# Fitting a helical minibinder to the loops and strands of UreE

A surface made largely of loops poses an awkward chemical problem. Its exposed backbone needs hydrogen-bond partners to replace water, while its prolines and other nonpolar residues need close-fitting cover. Such a site lies on the cyanobacterial urease accessory protein UreE, whose sequence here may represent a single domain.

Target: MNLVAHTRLNPAPDQAPSLFLSLTATERTKSRHWFVTTTGERVFLQLPRGTVLRDGDLLQAEPEATVAEPPIAPILLGIQAQAEPVLTITAPTALELLQAAYHLGNRHVPLQIQPTYLRISPDPVLEKLLHQRGLTVELGSHPFQPELGAYHSGHDHHQP

Starting minibinder, 85 residues: SKAMSRAIRRNLNLARILYRPIRNLVRKGLLTKRQKRNKRGQIRAYIRRLRAWYKKNKKKMTKQDKKDFKAMIKALRLQIKVLSQ

A model of the two together, with the target as the first chain:
């Protein structure tokens, strides 16, 4: 069964998804793409270009090639941030961690920021640089939700 | 019409496919009591819309279309039953 999702819904605590897409951070940037739910249903995301999905987002899905009759039930589709390989970065002091975040941001690295750690996708060059700065860098498997924003300067900042 | 028959069959297949995901959510304890009640209400409302549509359109339906429609209602009722556990 092929499904299509056109619409991201407002959060509603009483509404629970029936189907789930477990997606990495990179996959959640793909607003027009085929995915497979955790139970095997194929879903085409047809969201506005530039939509970035986050853990817990709700989408409305419906069968491919929808017709008006008979009535069609809307299907609730939930987004889950899939655990994926990430580097977790810690430092002896908060200042060192803040400085690391600044330098990674200056390099336009997608970065998850938390009070006591940072996360980035695995990158051997960045890992080496971070070690050389005296930071602790550990590979692990975690949900990854980097900061959203206009810091994708190669594409989003090209304005006259 | 052939388009109507295909649409009824598609809705039946969807109702059957969603049974397992819904059952899995219930078995894993991933739905609150309020969420289960909300899902049951949504399915019941959908059944009411389908039955209203059926009354309006049954003269246009083949014997097989009527069979598939009844099977669809049964599949939706099974979803409600699982959500009542």
């Amino acid at each position: 069964m092929n499904l299509v999702a056109h619409t991201r819904l407002n959060p509603a605590p009483d509404q629970a998804p029936s189907l789930f897409l477990s997606l990495t951070a990179t996959e959640r940037t793909k607003s027009r793409h085929w995915f497979v739910t955790t139970t095997g249903e194929r879903v085409f995301l047809q969201l506005p270009r530039g939509t970035v999905l986050r853990d817990g987002d709700l989408l409305q899905a419906e069968p491919e090639a929808t017709v008006a009759e008979p009535p069609i039930a809307p299907i609730l589709l939930g987004i889950q941030a899939q655990a994926e390989p990430v580097l977790t970065i810690t430092a002896p002091t908060a200042l060192e961690l803040l400085q690391a975040a600044y330098h990674l941001g200056n390099r336009h690295v997608p970065l998850q920021i938390q009070p006591t750690y940072l996360r980035i996708s695995p990158d051997p060059v960045l890992e080496k640089l971070l070690h050389q700065r005296g930071l602790t860098v550990e590979l692990g498997s975690h949900p990854f939700q980097p900061e959203l924003g206009a810091y994708h300067s190669g594409h989003d900042h090209h304005q006259p | 019409s052939k388009a109507m028959s295909r649409a009824i069959r598609r809705n039946l297949n969807l109702a059957r496919i969603l049974y397992r995901p819904i059952r899995n959510l219930v078995r894993k304890g991933l739905l609150t009591k309020r969420q289960k009640r909300n899902k049951r209400g949504q399915i019941r409302a959908y059944i009411r819309r389908l039955r209203a549509w059926y009354k309006k359109n049954k003269k246009k339906m083949t014997k097989q279309d009527k069979k598939d429609f009844k099977a669809m209602i049964k599949a939706l009722r099974l979803q409600i039953k699982v959500l009542s556990q």

Binder helix 1 crosses the target's M1 and its strand residues L19, F20, E41, P63 and I75. Helix 2 meets two target loops, one from P13 to S18 and a proline-rich one from E69 to A73.

All structures and binding effects here come from computation, and none is measured. Each variant is built on, and compared with, the best design so far, called the incumbent. Residues belong to the binder unless marked as the target's.

## The target strand at L19 and the loop before it

P21 in helix 1 rests on target L19 and T39, while R34 in helix 2 packs against target D14 and forms a salt bridge with it. What does P21->V/R34->E do?

Predicted binding is greatly reduced, and no reliable bound structure emerges. Glutamate may repel the target's aspartate, and branched valine may fit poorly against the strand, but the two effects cannot be separated.

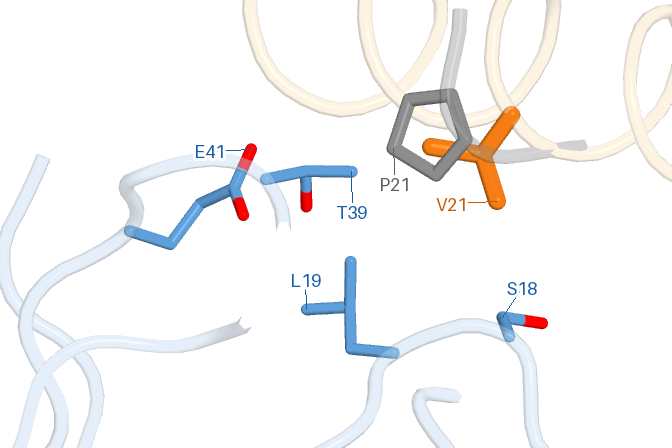
P21->V beside target S18, L19, T39 and E41, with the old side chain gray, the new one orange and target residues blue, as in every close-up. Throughout, dashed lines are the polar contacts of just the one model drawn; some don't hold up in repeat predictions, and the text doesn't count them.

Farther along helix 1, L25 lies against target S18 and F20. How does L25->F fare?

It is predicted to impair binding severely, leaving the binder's placement uncertain. Two aromatic rings can pack well together, but this spot probably lacks room for a rigid ring in place of leucine.

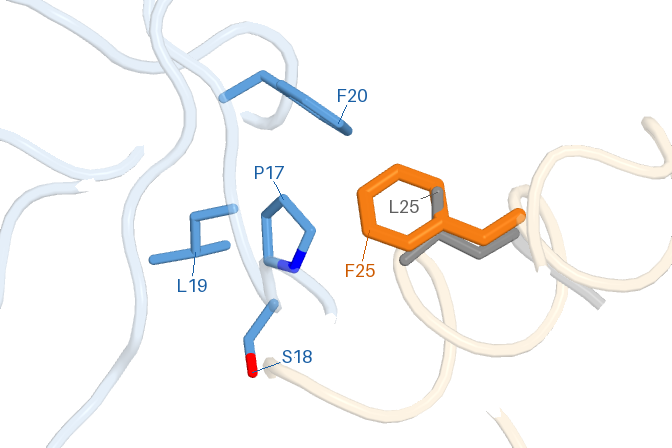
L25->F with target P17, S18, L19 and F20.

## The early turns of helix 1

N13 only grazes target M1. What follows from N13->A?

Predicted binding is improved, and this variant becomes the incumbent. Alanine has the same faint contact with target M1, so the interface offers no explanation. Alanine favors helices more than asparagine does, which may steady helix 1.

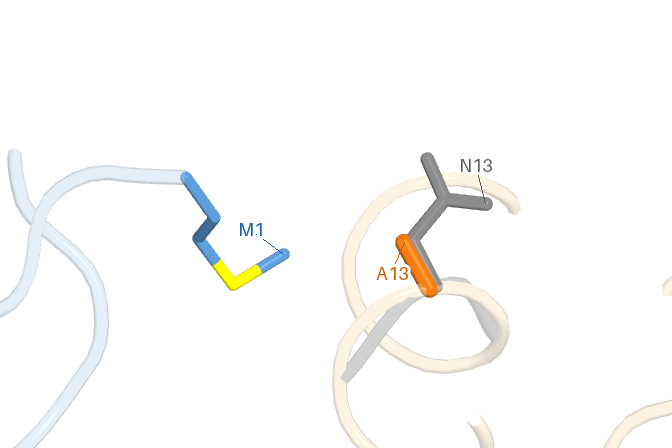
N13->A near target M1.

N11 hydrogen-bonds to the backbone of target P71. What is the effect of N11->A?

Predicted binding falls sharply. Alanine packs against target P70, but the hydrogen bond is gone and R10 loses its contact with target P63. A methyl group seems to offer too little in exchange for a polar link to the loop.

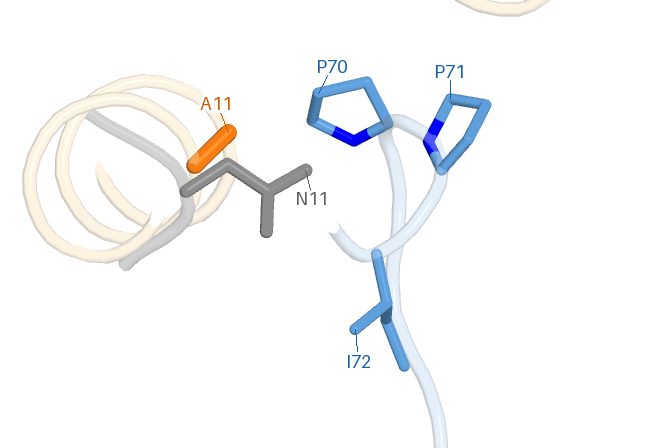
N11->A with target P70, P71 and I72.

## Helix 2 and the target loop around D14

K39 lies against target A16 and hydrogen-bonds to both that residue's backbone and target S18. What happens with K39->L?

The substitution is predicted to impair binding greatly, and the modelled complex becomes unreliable. Leucine is shorter than lysine and has no amino group, so it probably leaves the loop's oxygens without a partner.

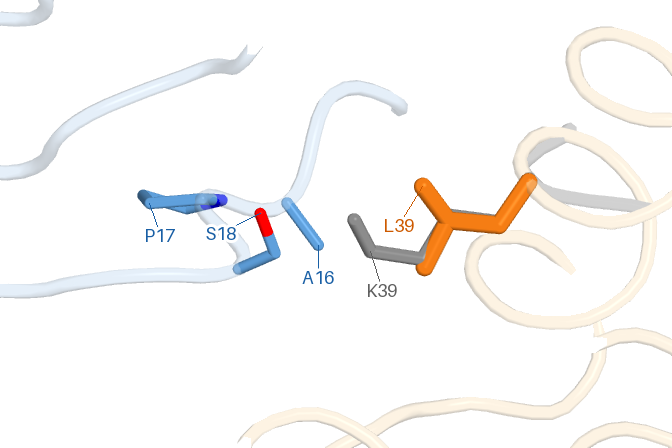
K39->L with target A16, P17 and S18.

R34 pairs with target D14, and Q35 packs against target D14 and A16 while hydrogen-bonding to the backbone of target P13. How does R34->Y/Q35->R compare?

Predicted binding is much reduced, with no dependable arrangement of the two chains. Moving the positive charge along by one residue turns it roughly a hundred degrees around the helix and also removes the glutamine. Either substitution could be responsible.

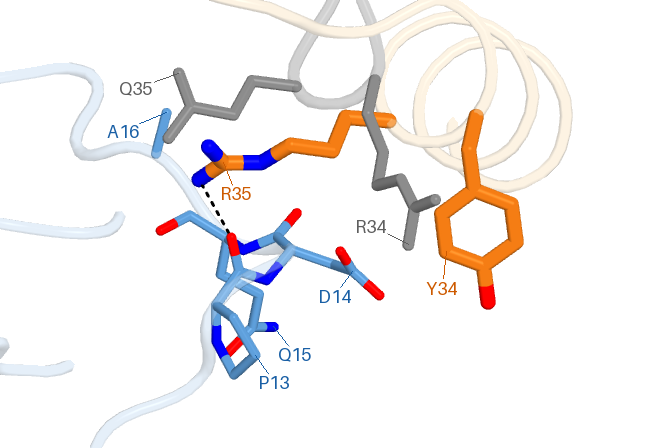
R34->Y/Q35->R with target P13, D14, Q15 and A16.

## The middle of helix 1

M4 has no lasting contact with the target, whereas P21 sits on target L19 and T39. What comes of M4->R/P21->A?

The pair is predicted to improve binding, and both substitutions pass into the new incumbent. R4 stays clear of the target, A21 just brushes target S18 and L19, and I17 picks up packing against target M1. Replacing proline restores a backbone hydrogen-bond donor and may let the helix settle better, although a contribution from R4 cannot be excluded.

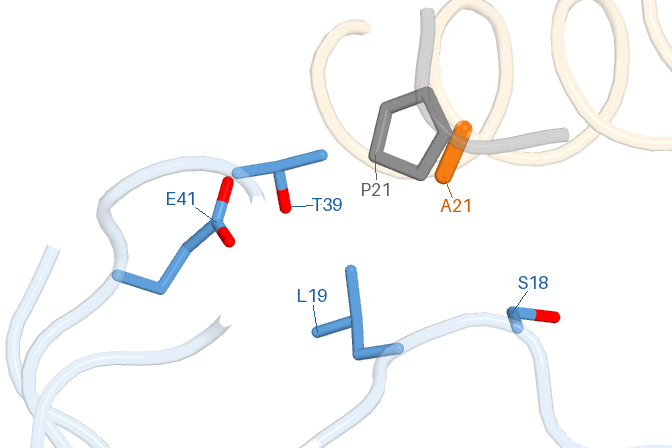
P21->A with target S18, L19, T39 and E41.

In the incumbent, L18 packs against target L19. What does L18->F bring?

A large drop in predicted binding follows. The ring reaches target S18, L19 and I75, and Q35 and Q42 gain hydrogen bonds to target Q15. However, L14 loses target P63, I17 loses target M1 and L25 loses target S18. The extra bulk probably levers the rest of helix 1 out of position.

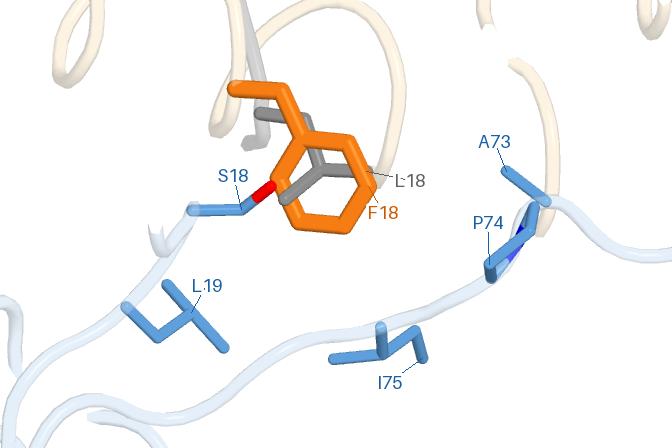
L18->F with target S18, L19, A73, P74 and I75.

With L18 on target L19 and K39 bonded to target A16 and S18, what does L18->I/K39->Q do?

Predicted binding is reduced. I18 still meets target L19, but Q39 makes no sustained contact, and L25 leaves target S18. Q35 trades the backbone of target P13 for that of Q15, and N38 bonds to the backbone of target D14. Given the result for K39->L, losing lysine is the likelier cause, though it is not isolated here.

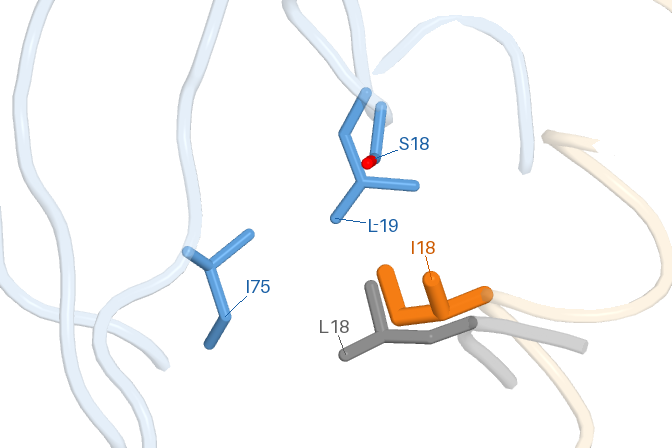
L18->I with target S18, L19 and I75.

L18 contacts target L19, and Q42 in helix 2 skims target Q15. What is the result of L18->V/Q42->M?

Predicted binding is essentially unchanged, so the incumbent stays. V18 lightly touches target S18 and I75, and M42 grazes target L76. Position 18 appears to accept a smaller side chain more readily than a larger one, unless methionine is masking a loss.

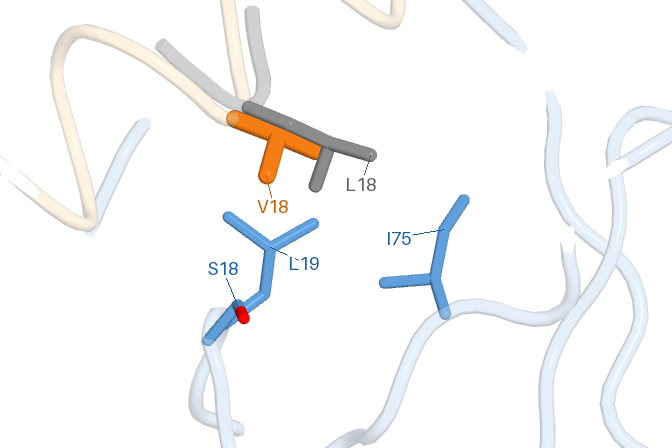
L18->V with target S18, L19 and I75.

## The target's proline-rich loop and N-terminus

Y46 in helix 2 covers target P71, I72 and A73 and hydrogen-bonds to that loop's backbone at P71 and A73. How does Y46->H perform?

Predicted binding holds level, and tyrosine is retained. Histidine packs against the same residues without the hydrogen bonds, suggesting that covering the loop is this position's main job.

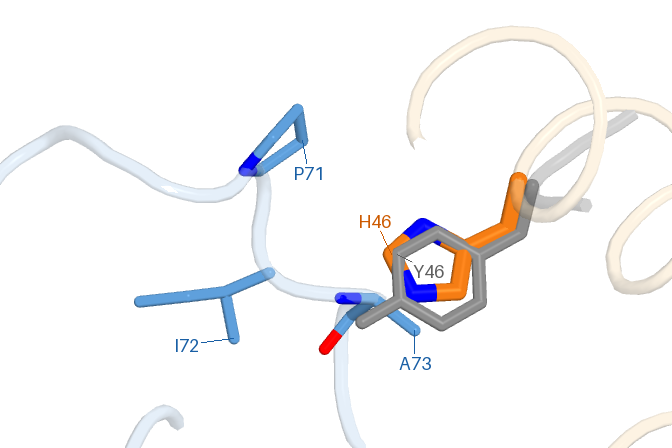
Y46->H with target P71, I72 and A73.

A13 and I22 sit at the fringe, just touching target M1 and S18 respectively. What does A13->V/I22->V change?

There is no appreciable shift in predicted binding, and neither substitution is kept. V13 now packs against target M1, while V22 remains marginal. The added contact may be worth little, or may be offset by valine's weaker preference for helices.

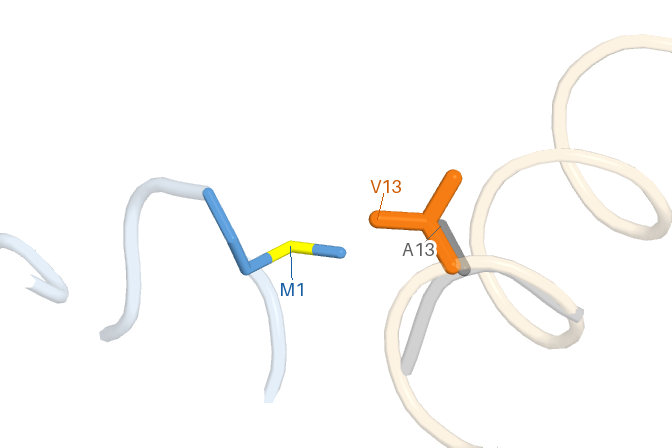
A13->V near target M1.

N11 bonds to the backbone of target P71, and N38 lies against target D14. What happens with N11->Y/N38->Q?

Predicted binding is about the same, leaving the incumbent in place. Y11 spreads over target P63, P70 and I72, Q38 stays against target D14, and L18 gains target I75. Meanwhile R10 loses target P63, L25 loses target S18 and Y46 loses its bond to target A73. Broad aromatic packing may repay the missing hydrogen bond at position 11 where alanine cannot, though Q38 could also contribute.

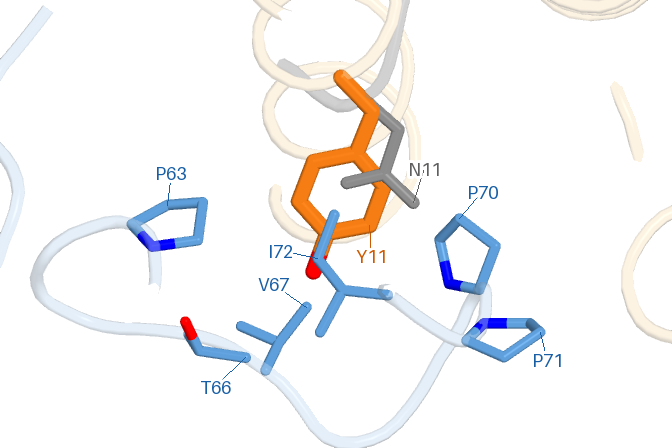
N11->Y with target P63, T66, V67, P70, P71 and I72.

Y46 both covers and hydrogen-bonds to target P71 and A73 and also packs against target I72, while N57 is at the edge of contact with target E69. What is the outcome of Y46->I/N57->R?

Predicted binding is effectively unaltered, and the pair is not adopted. I46 keeps the packing without the hydrogen bonds, R57 forms a salt bridge with target E69, and L14 reaches target I72. R34 loses its salt bridge with target D14. Gains and losses may cancel, but position 46 again seems to need neither its hydroxyl nor, here, a ring.

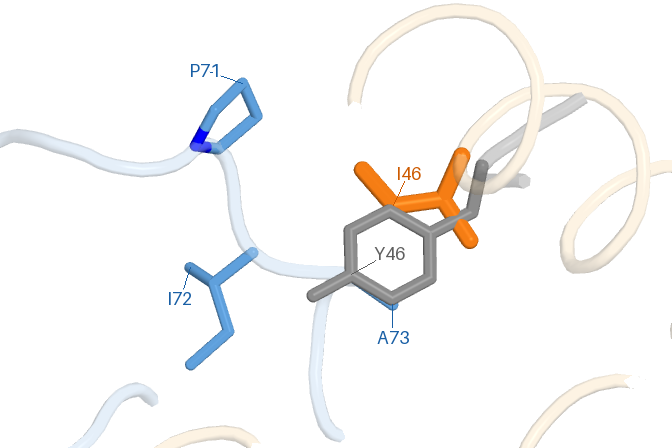
Y46->I with target P71, I72 and A73.

## Along helix 1 and across to helix 2

A21 makes glancing contact with target S18 and L19. What does A21->G do?

This substitution is predicted to impair binding. Glycine only brushes target S18, and that serine loses both the packing of L25 and the hydrogen bond from K39. Glycine's flexibility plausibly loosens the helix and its neighbors' hold.

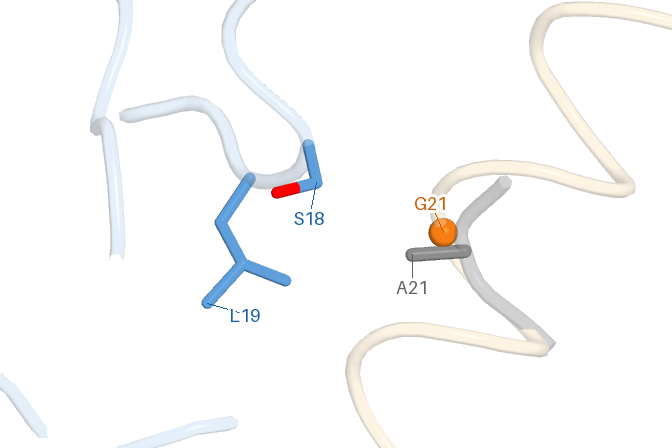
A21->G with target S18 and L19.

Starting from the same light contacts of A21, how does A21->L fare?

Predicted binding is heavily reduced. Leucine packs against target L19 and T39, but I17 comes away from target M1 and E41, and L18 from target L19. It probably props the helix off the strand. Taken together, the variants at position 21 suggest a place for a small, helix-friendly residue.

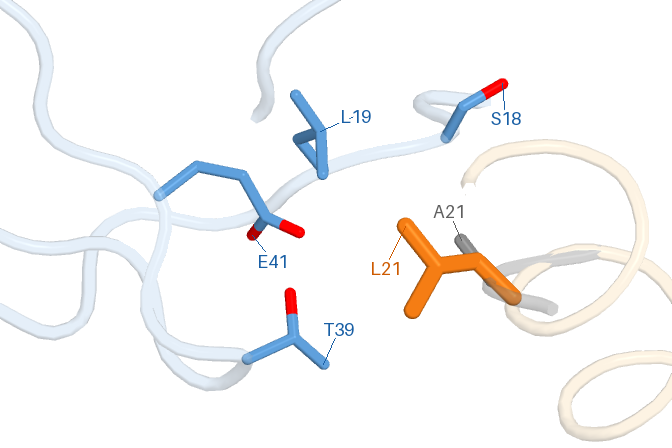
A21->L with target S18, L19, T39 and E41.

In helix 2, R34 is salt-bridged to target D14 and L50 rests on target P71. What follows from R34->F/L50->E?

The pair is predicted to impair binding drastically, and no trustworthy complex forms. Phenylalanine cannot pair with aspartate, and glutamate puts a charge against a nonpolar proline ring near the acidic target E69. Either could account for the loss.

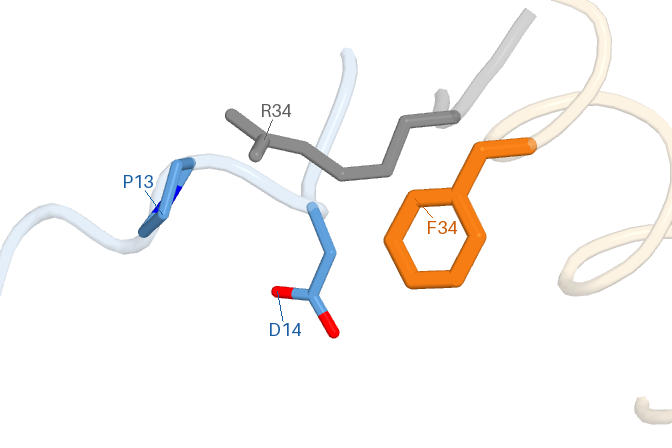
R34->F with target P13 and D14.

R10 in helix 1 packs against target M1 and P63. What is the effect of R10->V?

Predicted binding stays much as it is, and arginine remains. Valine makes the same contacts, so the position probably works through its hydrocarbon portion rather than its charge.

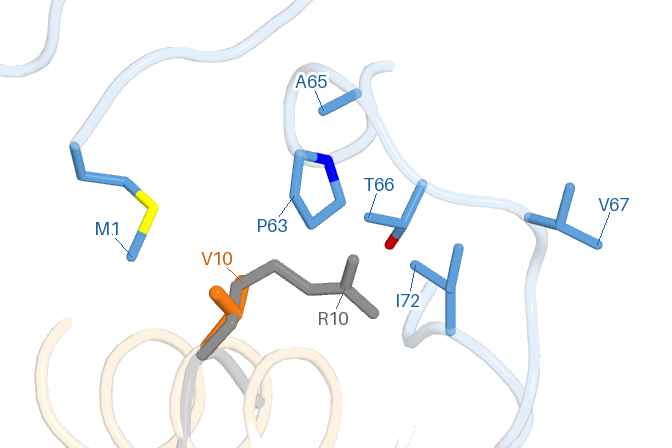
R10->V with target M1, P63, A65, T66, V67 and I72.

## The whole interface

The best design carries M4->R/N13->A/P21->A. Its predicted binding is greatly improved over the start, and its interface is modelled with confidence.

Final sequence: SKARSRAIRRNLALARILYRAIRNLVRKGLLTKRQKRNKRGQIRAYIRRLRAWYKKNKKKMTKQDKKDFKAMIKALRLQIKVLSQ

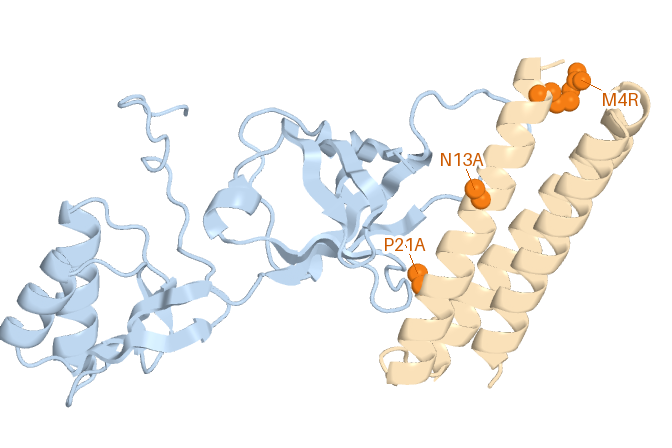
The final complex, with the target pale blue, the binder pale orange and the side chains that differ from the start as orange spheres.

The predictions favor a regular helix 1 lying close to the target's strands. L14, I17, L18 and L25 supply medium-sized nonpolar side chains for target P63, I75, M1, L19 and F20. Alanine suits positions 13 and 21, while position 10 accepts arginine or valine. Phenylalanine at 18 or 25 and leucine or glycine at 21 are best avoided.

At the target loop around D14, the predictions favor polar partners, most clearly the long, positively charged K39. R34 and Q35 are also worth keeping, although neither is tested alone and the R34 salt bridge can lapse without a net predicted cost.

The proline-rich loop calls for cover from I8, R49, L50, W53 and position 46, where tyrosine, histidine or isoleucine appears to serve. Acidic residues at 34 or 50 are suspect. Position 11 is predicted to need a backbone hydrogen bond or broad packing, and alanine provides neither. Throughout, a new contact seems worth little if it displaces those of its neighbors.